The target was the Gcp-like domain-containing protein from a Rhodospirillaceae bacterium.

Target sequence: MALESATQGCSVAVWRDGTVLAHREAIATRAQAEILMPMVQAVRVEAGISFAEVEMFAVTVGPGSFTGVRVGLATARALGLAAARPVAGVTTSEAVAWAVGTKSREEHLVVVLLDSFRSDVYVQPFRLTVQGPVPLGPVRALVPSALTDFLADLPAPAVLAGNVRPVGVLPATIAGIAEETHPQAWAVAAVAAAREEMGQRRTPEPLYLRPPDVTGPSSRSEGTPQGTPRCF

Starting minibinder: NELKKIKKIMKIYLKKNGIDDDEFDIIYDLLVDDDDDDDDNSKIIYEIFKDIVKILAEVKGVDDDDDVETMYDILKAKVKNL

Predicted complex (target, then binder):
């Protein structure tokens, strides 16, 4: 069972051996804490399983909303504690890249762009493979000018994904823009399952990219209206 | 203060059932910190505690309805009596 609440929405899924047994998503401006556990119960009932039948919980660890990431982690750890089952962490960027990869069998680059709610953008490049996305580096926080340079210097054609959209002319290295703007819990489950098969389970701890107050405040806040993507 | 009482009761319950009560400290700290002086967190922690108790009873196969409601009533009473 996987939980996702790193963005301004949330989702929950029951996954078994490549099949989504149940999935629910809410794109809302309210705190995910009030809706996340009811959604867990709803997907469990829809999938026709008990909590005793869950083998592993998975959850997004970030990057993303500070409050949303913490609520998701707390809920998933509580479920794991109660069910006596392991909890696996998955990065937001990995979940987005996984979803893009299910629609393409071609090996190409995916660059996931996520809103930091500050002056910079969270950036992570992936190579799509038949085994899933392979990160080409860590998640980085780049200001818009550095992001433009990063995209122009990519070693191969790439597709952009995530909740940050380009404005104006894209570098020649950018072949398109994927529909995937936010992580989904079914993709979180798939990444966690793939990592588990490789003995590479991530601990369910928050992903901190930088110390607090390193960058000045953004002109945008977490209160930005729902469904308006950040532009760069 | 009320949240600290909930934490204490929950840790006693987890320890009684042979479960790692240090994990609840991590869960608590994720939801409650010094920068988040929000009374809505009390409700969230309550619901998480209720759900933990209910799921734990389901997974262990113990009779959960009376125990869960009894513990919930104890928690409500202790929170009120401050």
């Amino acid at each position: 069972m996987a939980l996702e609440s790193a963005t301004q929405g949330c989702s929950v899924a029951v996954w078994r051996d490549g099949t989504v047994l149940a999935h629910r998503e809410a794109i809302a401006t309210r705190a995910q804490a009030e809706i996340l556990m009811p959604m867990v119960q709803a997907v469990r009932v829809e999938a026709g399983i008990s909590f005793a039948e869950v083998e592993m919980f998975a959850v997004t660890v970030g990057p993303g909303s500070f409050t949303g990431v913490r609520v998701g982690l707390a809920t998933a750890r509580a479920l794991g504690l109660a069910a006596a089952r392991p909890v696996a962490g998955v990065t937001t960027s990995e979940a987005v890249a996984w979803a893009v990869g299910t629609k393409s069998r071609e090996e190409h680059l995916v660059v996931v762009l996520l809103d930091s709610f500050r002056s910079d953008v969270y950036v992570q490049p992936f190579r799509l493979t038949v085994q899933g996305p392979v990160p080409l580096g860590p998640v980085r926080a780049l200001v818009p000018s550095a992001l433009t340079d990063f995209l122009a210097d990519l070693p191969a054609p790439a597709v952009l994904a995530g909740n940050v959209r380009p404005v104006g002319v894209l570098p020649a290295t950018i072949a398109g823009i994927a529909e995937e703007t936010h992580p989904q819990a079914w993709a979180v489950a798939a990444v966690a399952a793939a990592r588990e098969e490789m003995g590479q389970r991530r601990t369910p701890e928050p992903l901190y990219l930088r110390p607090p107050d390193v960058t000045g405040p953004s002109s945008r806040s977490e209160g930005t209206p729902q469904g308006t993507p950040r532009c760069f | 203060n009320e949240l600290k009482k909930i934490k204490k009761i929950m840790k006693i319950y987890l320890k009684k059932n042979g479960i790692d009560d240090d994990e609840f400290d991590i869960i608590y700290d994720l939801l409650v910190d010094d920068d988040d002086d929000d009374d809505d967190n009390s409700k969230i922690i309550y619901e998480i505690f209720k759900d933990i108790v209910k799921i734990l009873a389901e997974v262990k196969g113990v009779d959960d309805d009376d125990d869960v409601e009894t513990m919930y009533d104890i928690l409500k009473a202790k929170v009120k009596n401050l």

All structures and effects described here came from prediction and may not reflect real binding.

The first trial was F24V+D29L+I44F. The binder's Phe24 and Asp29 had only grazed target Leu81 and Arg70, respectively, while Ile44, in its third helix, lay against target Ala33. Binding by this variant was predicted to trail far behind that of the starting design, which remained the incumbent. No reliable binding arrangement emerged. A rigid aromatic ring may have been too bulky at position 44, although the other replacements could also have been responsible.

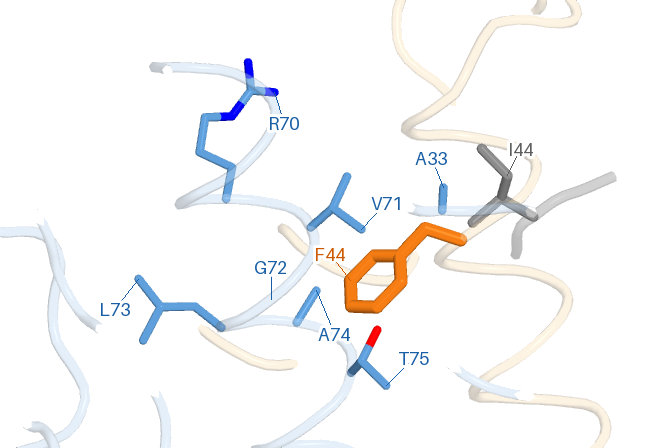
I44F overlaid on the starting pose near target Ala33 and Val71, with the old side chain gray, the new one orange and target residues blue. Dashes in these pictures mark polar contacts in a single prediction; the description keeps to bonds found in a majority of the models.

Trial 2 made D35G+I55L+K60R. Ile55, in the third helix, had touched target Phe51, Ala82 and Ala83; Asp35 and Lys60 had no lasting partners. The prediction was a better binder, and it became the incumbent. Leu55 lay among target Met37, Phe51, Ala78 and Leu79, Arg60 hydrogen-bonded to the backbone of Leu81 and Ala82, and loop residue Gly35 made no steady contact. Leucine branches farther from the backbone than isoleucine, which may have suited this hydrophobic patch, while arginine offers several hydrogen-bond donors to backbone carbonyls. Their separate contributions could not be resolved.

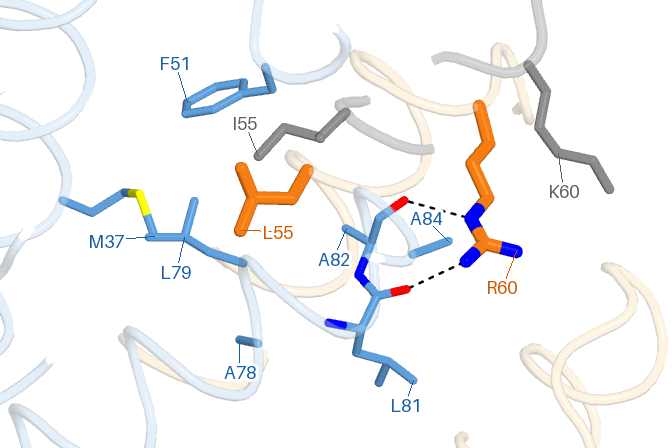
I55L and K60R with target Met37, Phe51, Ala78, Leu79, Leu81 and Ala82.

Trial 3, D33Q+D51Y+R60W, replaced the binder's salt bridge to target Arg70, its contact with Met37 and its new backbone hydrogen bonds, respectively. Due to these replacements, the modelled interaction was severely undermined. The variant could not be placed with confidence. Glutamine lacks the charge for a salt bridge and tryptophan cannot match arginine's hydrogen bonding, so lost polar anchors were a plausible cause.

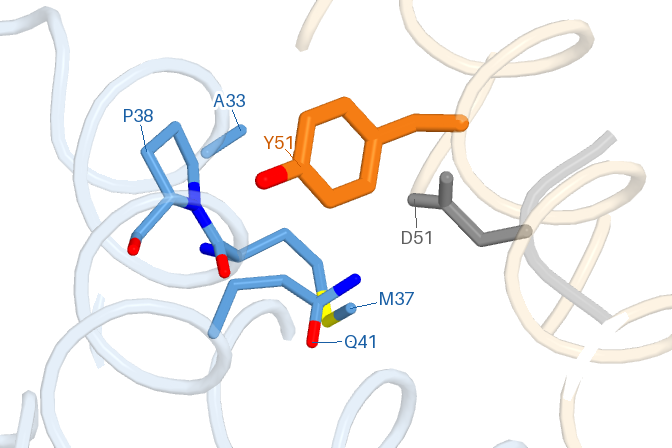
D51Y beside target Ala33, Met37 and Gln41.

Trial 4 was D51N+L56V+E58M. Binder Asp51 had touched target Met37, and Leu56 had touched Ala82. Glu58 had hydrogen-bonded to Gln41, formed a salt bridge with Arg44 and rested on Phe51. Predicted binding fell short of the incumbent's. Asn51 and Val56 kept their partners, but Met58 merely leaned against Gln41 and Phe51, and binder Lys43 lost its salt bridge with target Glu34. Nonpolar contact apparently did not make up for the missing polar bonds.

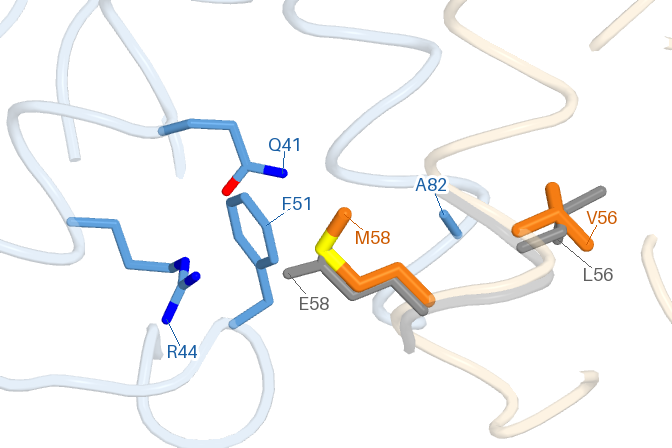
E58M and L56V with target Gln41, Arg44, Phe51 and Ala82.

Trial 5 introduced L30K+D33S+D34L. Leu30, in the binder's second helix, had lain against target Leu73 and Pro206, with its backbone hydrogen-bonded to Arg70. Asp33 had paired with that arginine, and Asp34 had no regular partner. The result was a much worse predicted binder, without a dependable pose. Putting lysine on a nonpolar patch near an arginine, while removing a neighboring negative charge, was probably unfavorable.

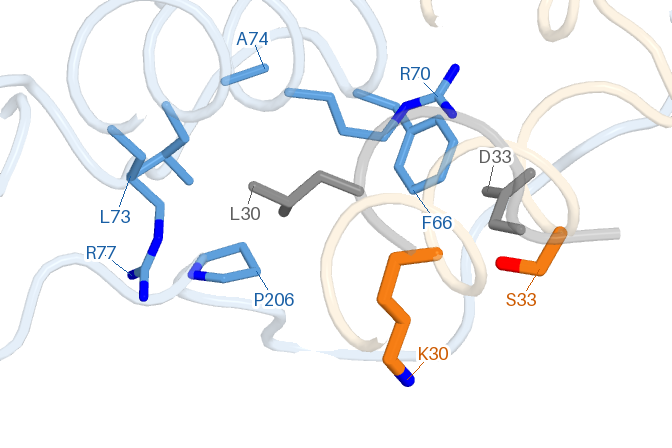
L30K and D33S overlaid on the incumbent's pose near target Arg70, Leu73 and Pro206.

In trial 6, L31K+D34E+L55F, the binder residues replaced were Leu31, against target Ala74; Asp34, free in a loop; and Leu55, in the patch around Met37 and Phe51. The computed interaction was badly weakened, and no trustworthy complex formed. Lysine may have brought charge into a hydrophobic contact, and phenylalanine may have overfilled the space that leucine occupied.

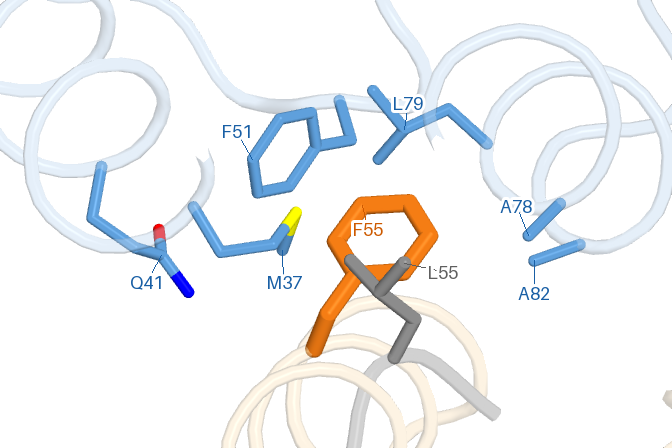
L55F among target Met37, Phe51, Ala78 and Leu79.

Trial 7 tested L30A+L31M+K43E. The binder's two leucines had covered target Leu73, Pro206 and Ala74, and Lys43 had formed a salt bridge with Glu34. Binding by this variant was expected to lag far behind the incumbent's. Its position on the target was uncertain, but chemistry suggested two costs: alanine offered less hydrophobic surface, and Glu43 would face a like charge.

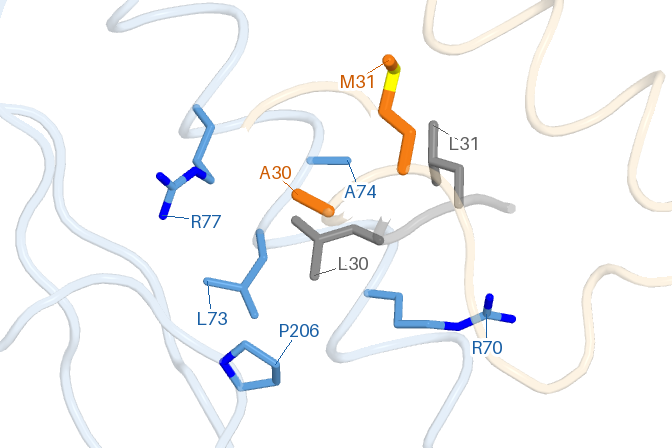
L30A and L31M overlaid on the incumbent's pose near target Leu73, Ala74 and Pro206.

Trial 8 was I27Y+I52F+R60Y. Binder Ile27 had touched target Arg77 and Ala78, Ile52 had also met Ala78, and Arg60 had bonded to the backbone of Leu81 and Ala82. This gave a far worse binder in the prediction, with no convincing placement. Alanine lets a partner helix approach closely, so aromatic rings facing Ala78 may have forced the helices apart.

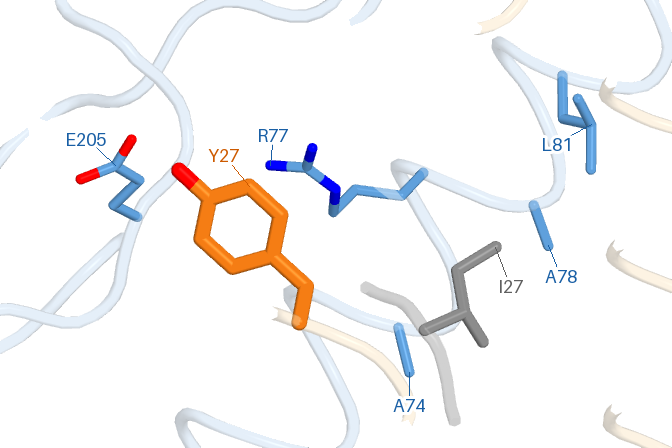
I27Y overlaid on the incumbent's pose near target Arg77, Ala78 and Leu81.

Trial 9 combined L30S+D33I+E58F. Binder Leu30 had contacted target Leu73 and Pro206, Asp33 had paired with Arg70, and Glu58 had engaged Gln41, Arg44 and Phe51. With these replacements, the predicted interaction was greatly impaired. No pose was credible. The likely problem was mismatched polarity: a small polar residue faced a hydrophobic patch, while nonpolar residues replaced the partners of two arginines.

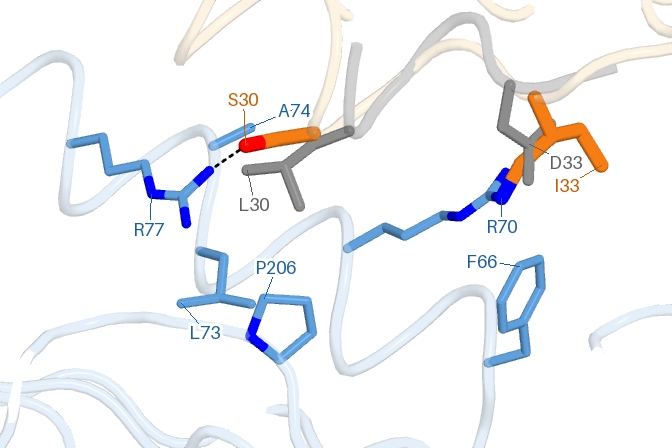
L30S and D33I with target Arg70, Leu73 and Pro206.

Trial 10, L30K+D33E+L56I, again changed the binder residues facing target Leu73, Pro206 and Arg70, along with the leucine on Ala82. Modelled binding trailed the incumbent's by a wide margin, and the arrangement was left unresolved. Glu33 preserved the negative charge and Ile56 remained hydrophobic, so suspicion fell on Lys30, shared with trial 5, although it was never tested alone.

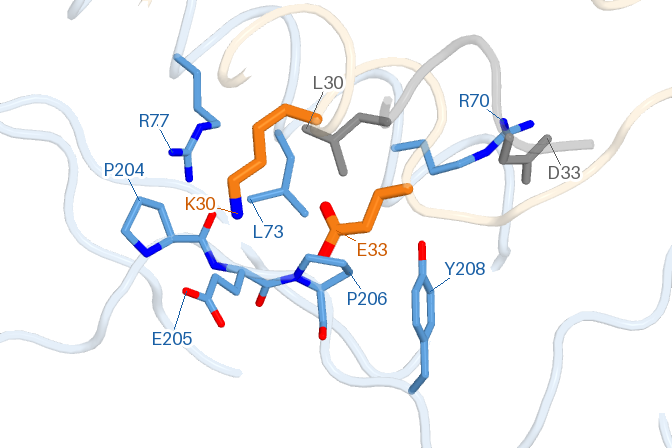
L30K and D33E overlaid on the incumbent's pose near target Arg70, Leu73 and Pro206.

Trial 11 made L31S+L55T+L56E. Binder Leu31 had rested on target Ala74, Leu55 on Met37, Phe51, Ala78 and Leu79, and Leu56 on Ala82. The forecast was a much worse binder, lacking a well-defined pose. Smaller or charged polar side chains probably gave up hydrophobic burial, and this surface offered them few hydrogen bonds in return.

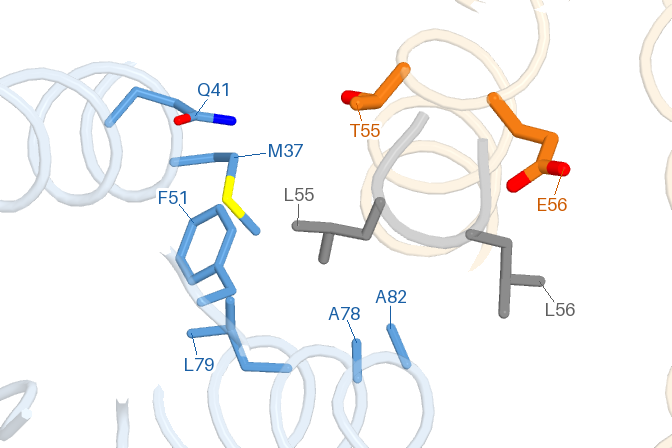
L55T and L56E overlaid on the incumbent's pose near target Met37, Phe51, Leu79 and Ala82.

Trial 12 was E47I+E58Q+V68L. Binder Glu47 had touched target Ala33 and Glu34, close to the latter's negative charge. Glu58 had contacted Gln41, Arg44 and Phe51, while Val68, in the fourth helix, had no steady partner. Due to these replacements, the predicted interaction was reinforced, and the variant became the incumbent. Ile47 kept both contacts without the like charge, plausibly relieving repulsion. Gln58 gave up the Arg44 salt bridge but retained the Gln41 hydrogen bond and Phe51 contact. Leu68 stayed off the interface, and binder Ile48 now reached target Ala74. No single replacement could be credited.

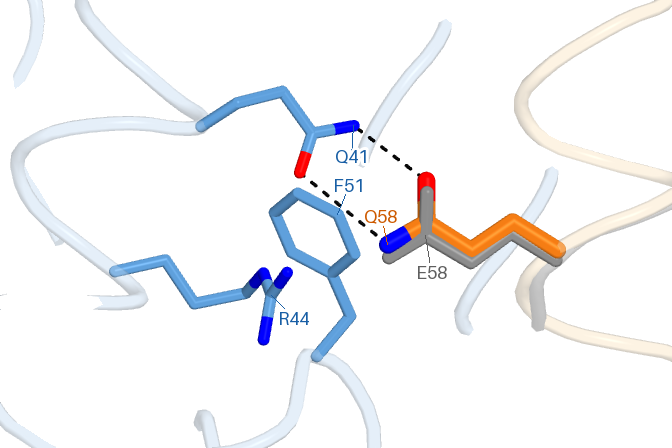
E58Q with target Gln41, Arg44 and Phe51.

Trial 13 tested L14V+D36E+D51E. Leu14, in the binder's first helix, had touched target Leu81, loop residue Asp36 had no persistent contact, and Asp51 had met Met37. Predicted binding fell far below the incumbent's. Val14 no longer reached Leu81, Glu36 remained unengaged, and Glu51 still touched Met37. Elsewhere, binder Leu31 and Asn41 lost their hydrogen bonds to target Arg70, and Lys43 lost its salt bridge with Glu34. These losses may have explained the drop, but their link to such conservative replacements was unclear.

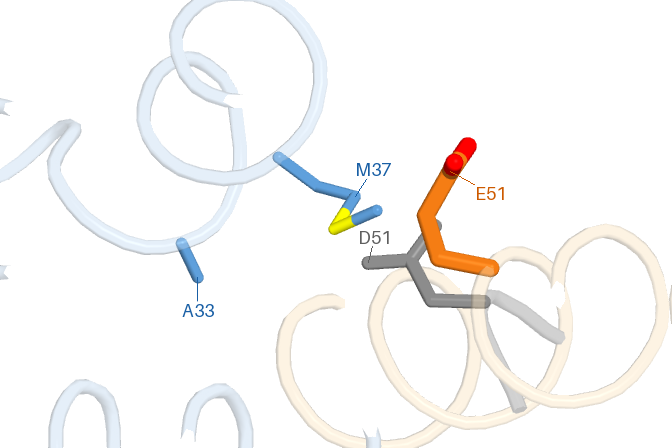
D51E beside target Ala33 and Met37.

Trial 14 introduced I26V+I44A+L55M. Binder Ile26 had contacted target Arg77, Ile44 had met Ala33 and Val71, and Leu55 had filled the patch around Met37 and Phe51. The prediction was essentially no change in binding, so the incumbent stayed. Val26 still touched Arg77, Ala44 only brushed Ala33, and Met55 exchanged Phe51 for Ala82. Binder Ile48 picked up target Val71, perhaps compensating for the smaller residue at 44, while flexible methionine seemed an adequate substitute for leucine.

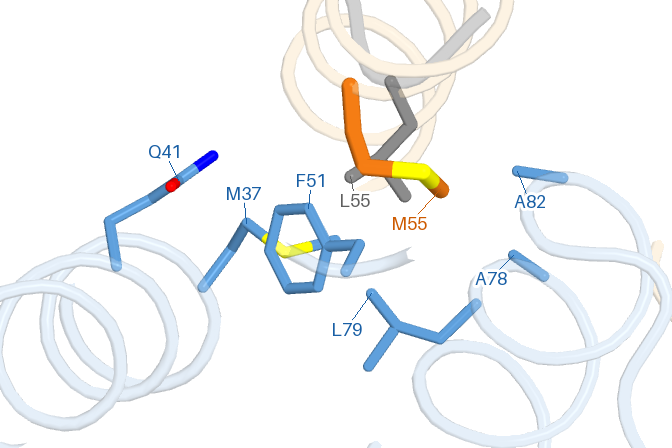
L55M among target Met37, Phe51, Ala78, Leu79 and Ala82.

Trial 15 was N41E+D51T+Q58N. Binder Asn41 had hydrogen-bonded to target Arg70, Asp51 had touched Met37, and Gln58 had engaged Gln41 and Phe51. The modelled interaction was strongly undermined. The binder shifted, and although Thr51 still met Met37, neither Glu41 nor Asn58 held a steady contact. Asparagine, one carbon shorter than glutamine, may have been unable to reach Gln41, and a negative charge at 41 evidently did not guarantee pairing with Arg70.

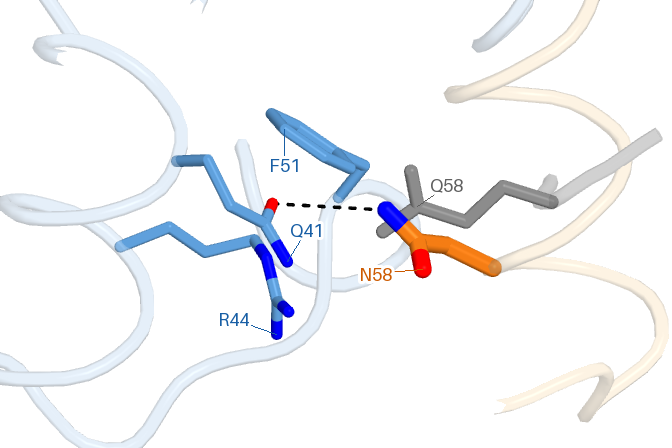
Q58N with target Gln41, Arg44 and Phe51.

The best design overall came from trial 12 and carried D35G+E47I+I55L+E58Q+K60R+V68L. It had a confidently modelled interface and was predicted to bind far better than the starting design.

Final sequence: NELKKIKKIMKIYLKKNGIDDDEFDIIYDLLVDDGDDDDDNSKIIYIIFKDIVKLLAQVRGVDDDDDLETMYDILKAKVKNL

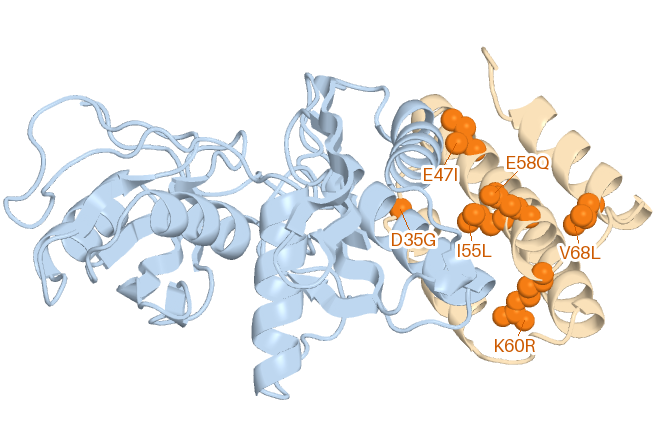
The final complex, with the target pale blue, the binder pale orange and side chains that differ from the start as orange spheres.

The predictions favored aliphatic side chains from the binder's second and third helices against the target's alanine-rich helical face: Ile27 and Ile52 at Ala78, Leu30 at Leu73 and Pro206, Leu31 and Ile48 at Ala74, and Leu56 and Val59 at Ala82. Position 55 accommodated leucine or methionine, and positions 26 and 44 tolerated smaller residues alongside Met55. Around this core, the favored design placed Leu14 against target Leu81, uncharged Ile47 and positive Lys43 beside Glu34, and Asp51 against Met37. Its other polar links joined binder Glu23 to target Arg77, Asn41 to Arg70, Gln58 to Gln41, and Arg60 to the backbone of Leu81 and Ala82.

The predictions disfavored variants that put aromatic rings or polar groups into the core, shrank Leu30, or removed hydrogen bonding at 58 or 60. Every variant that replaced Asp51 also fared worse, for reasons its contacts did not reveal. Because replacements always came in groups, these preferences remained inferences about the individual positions.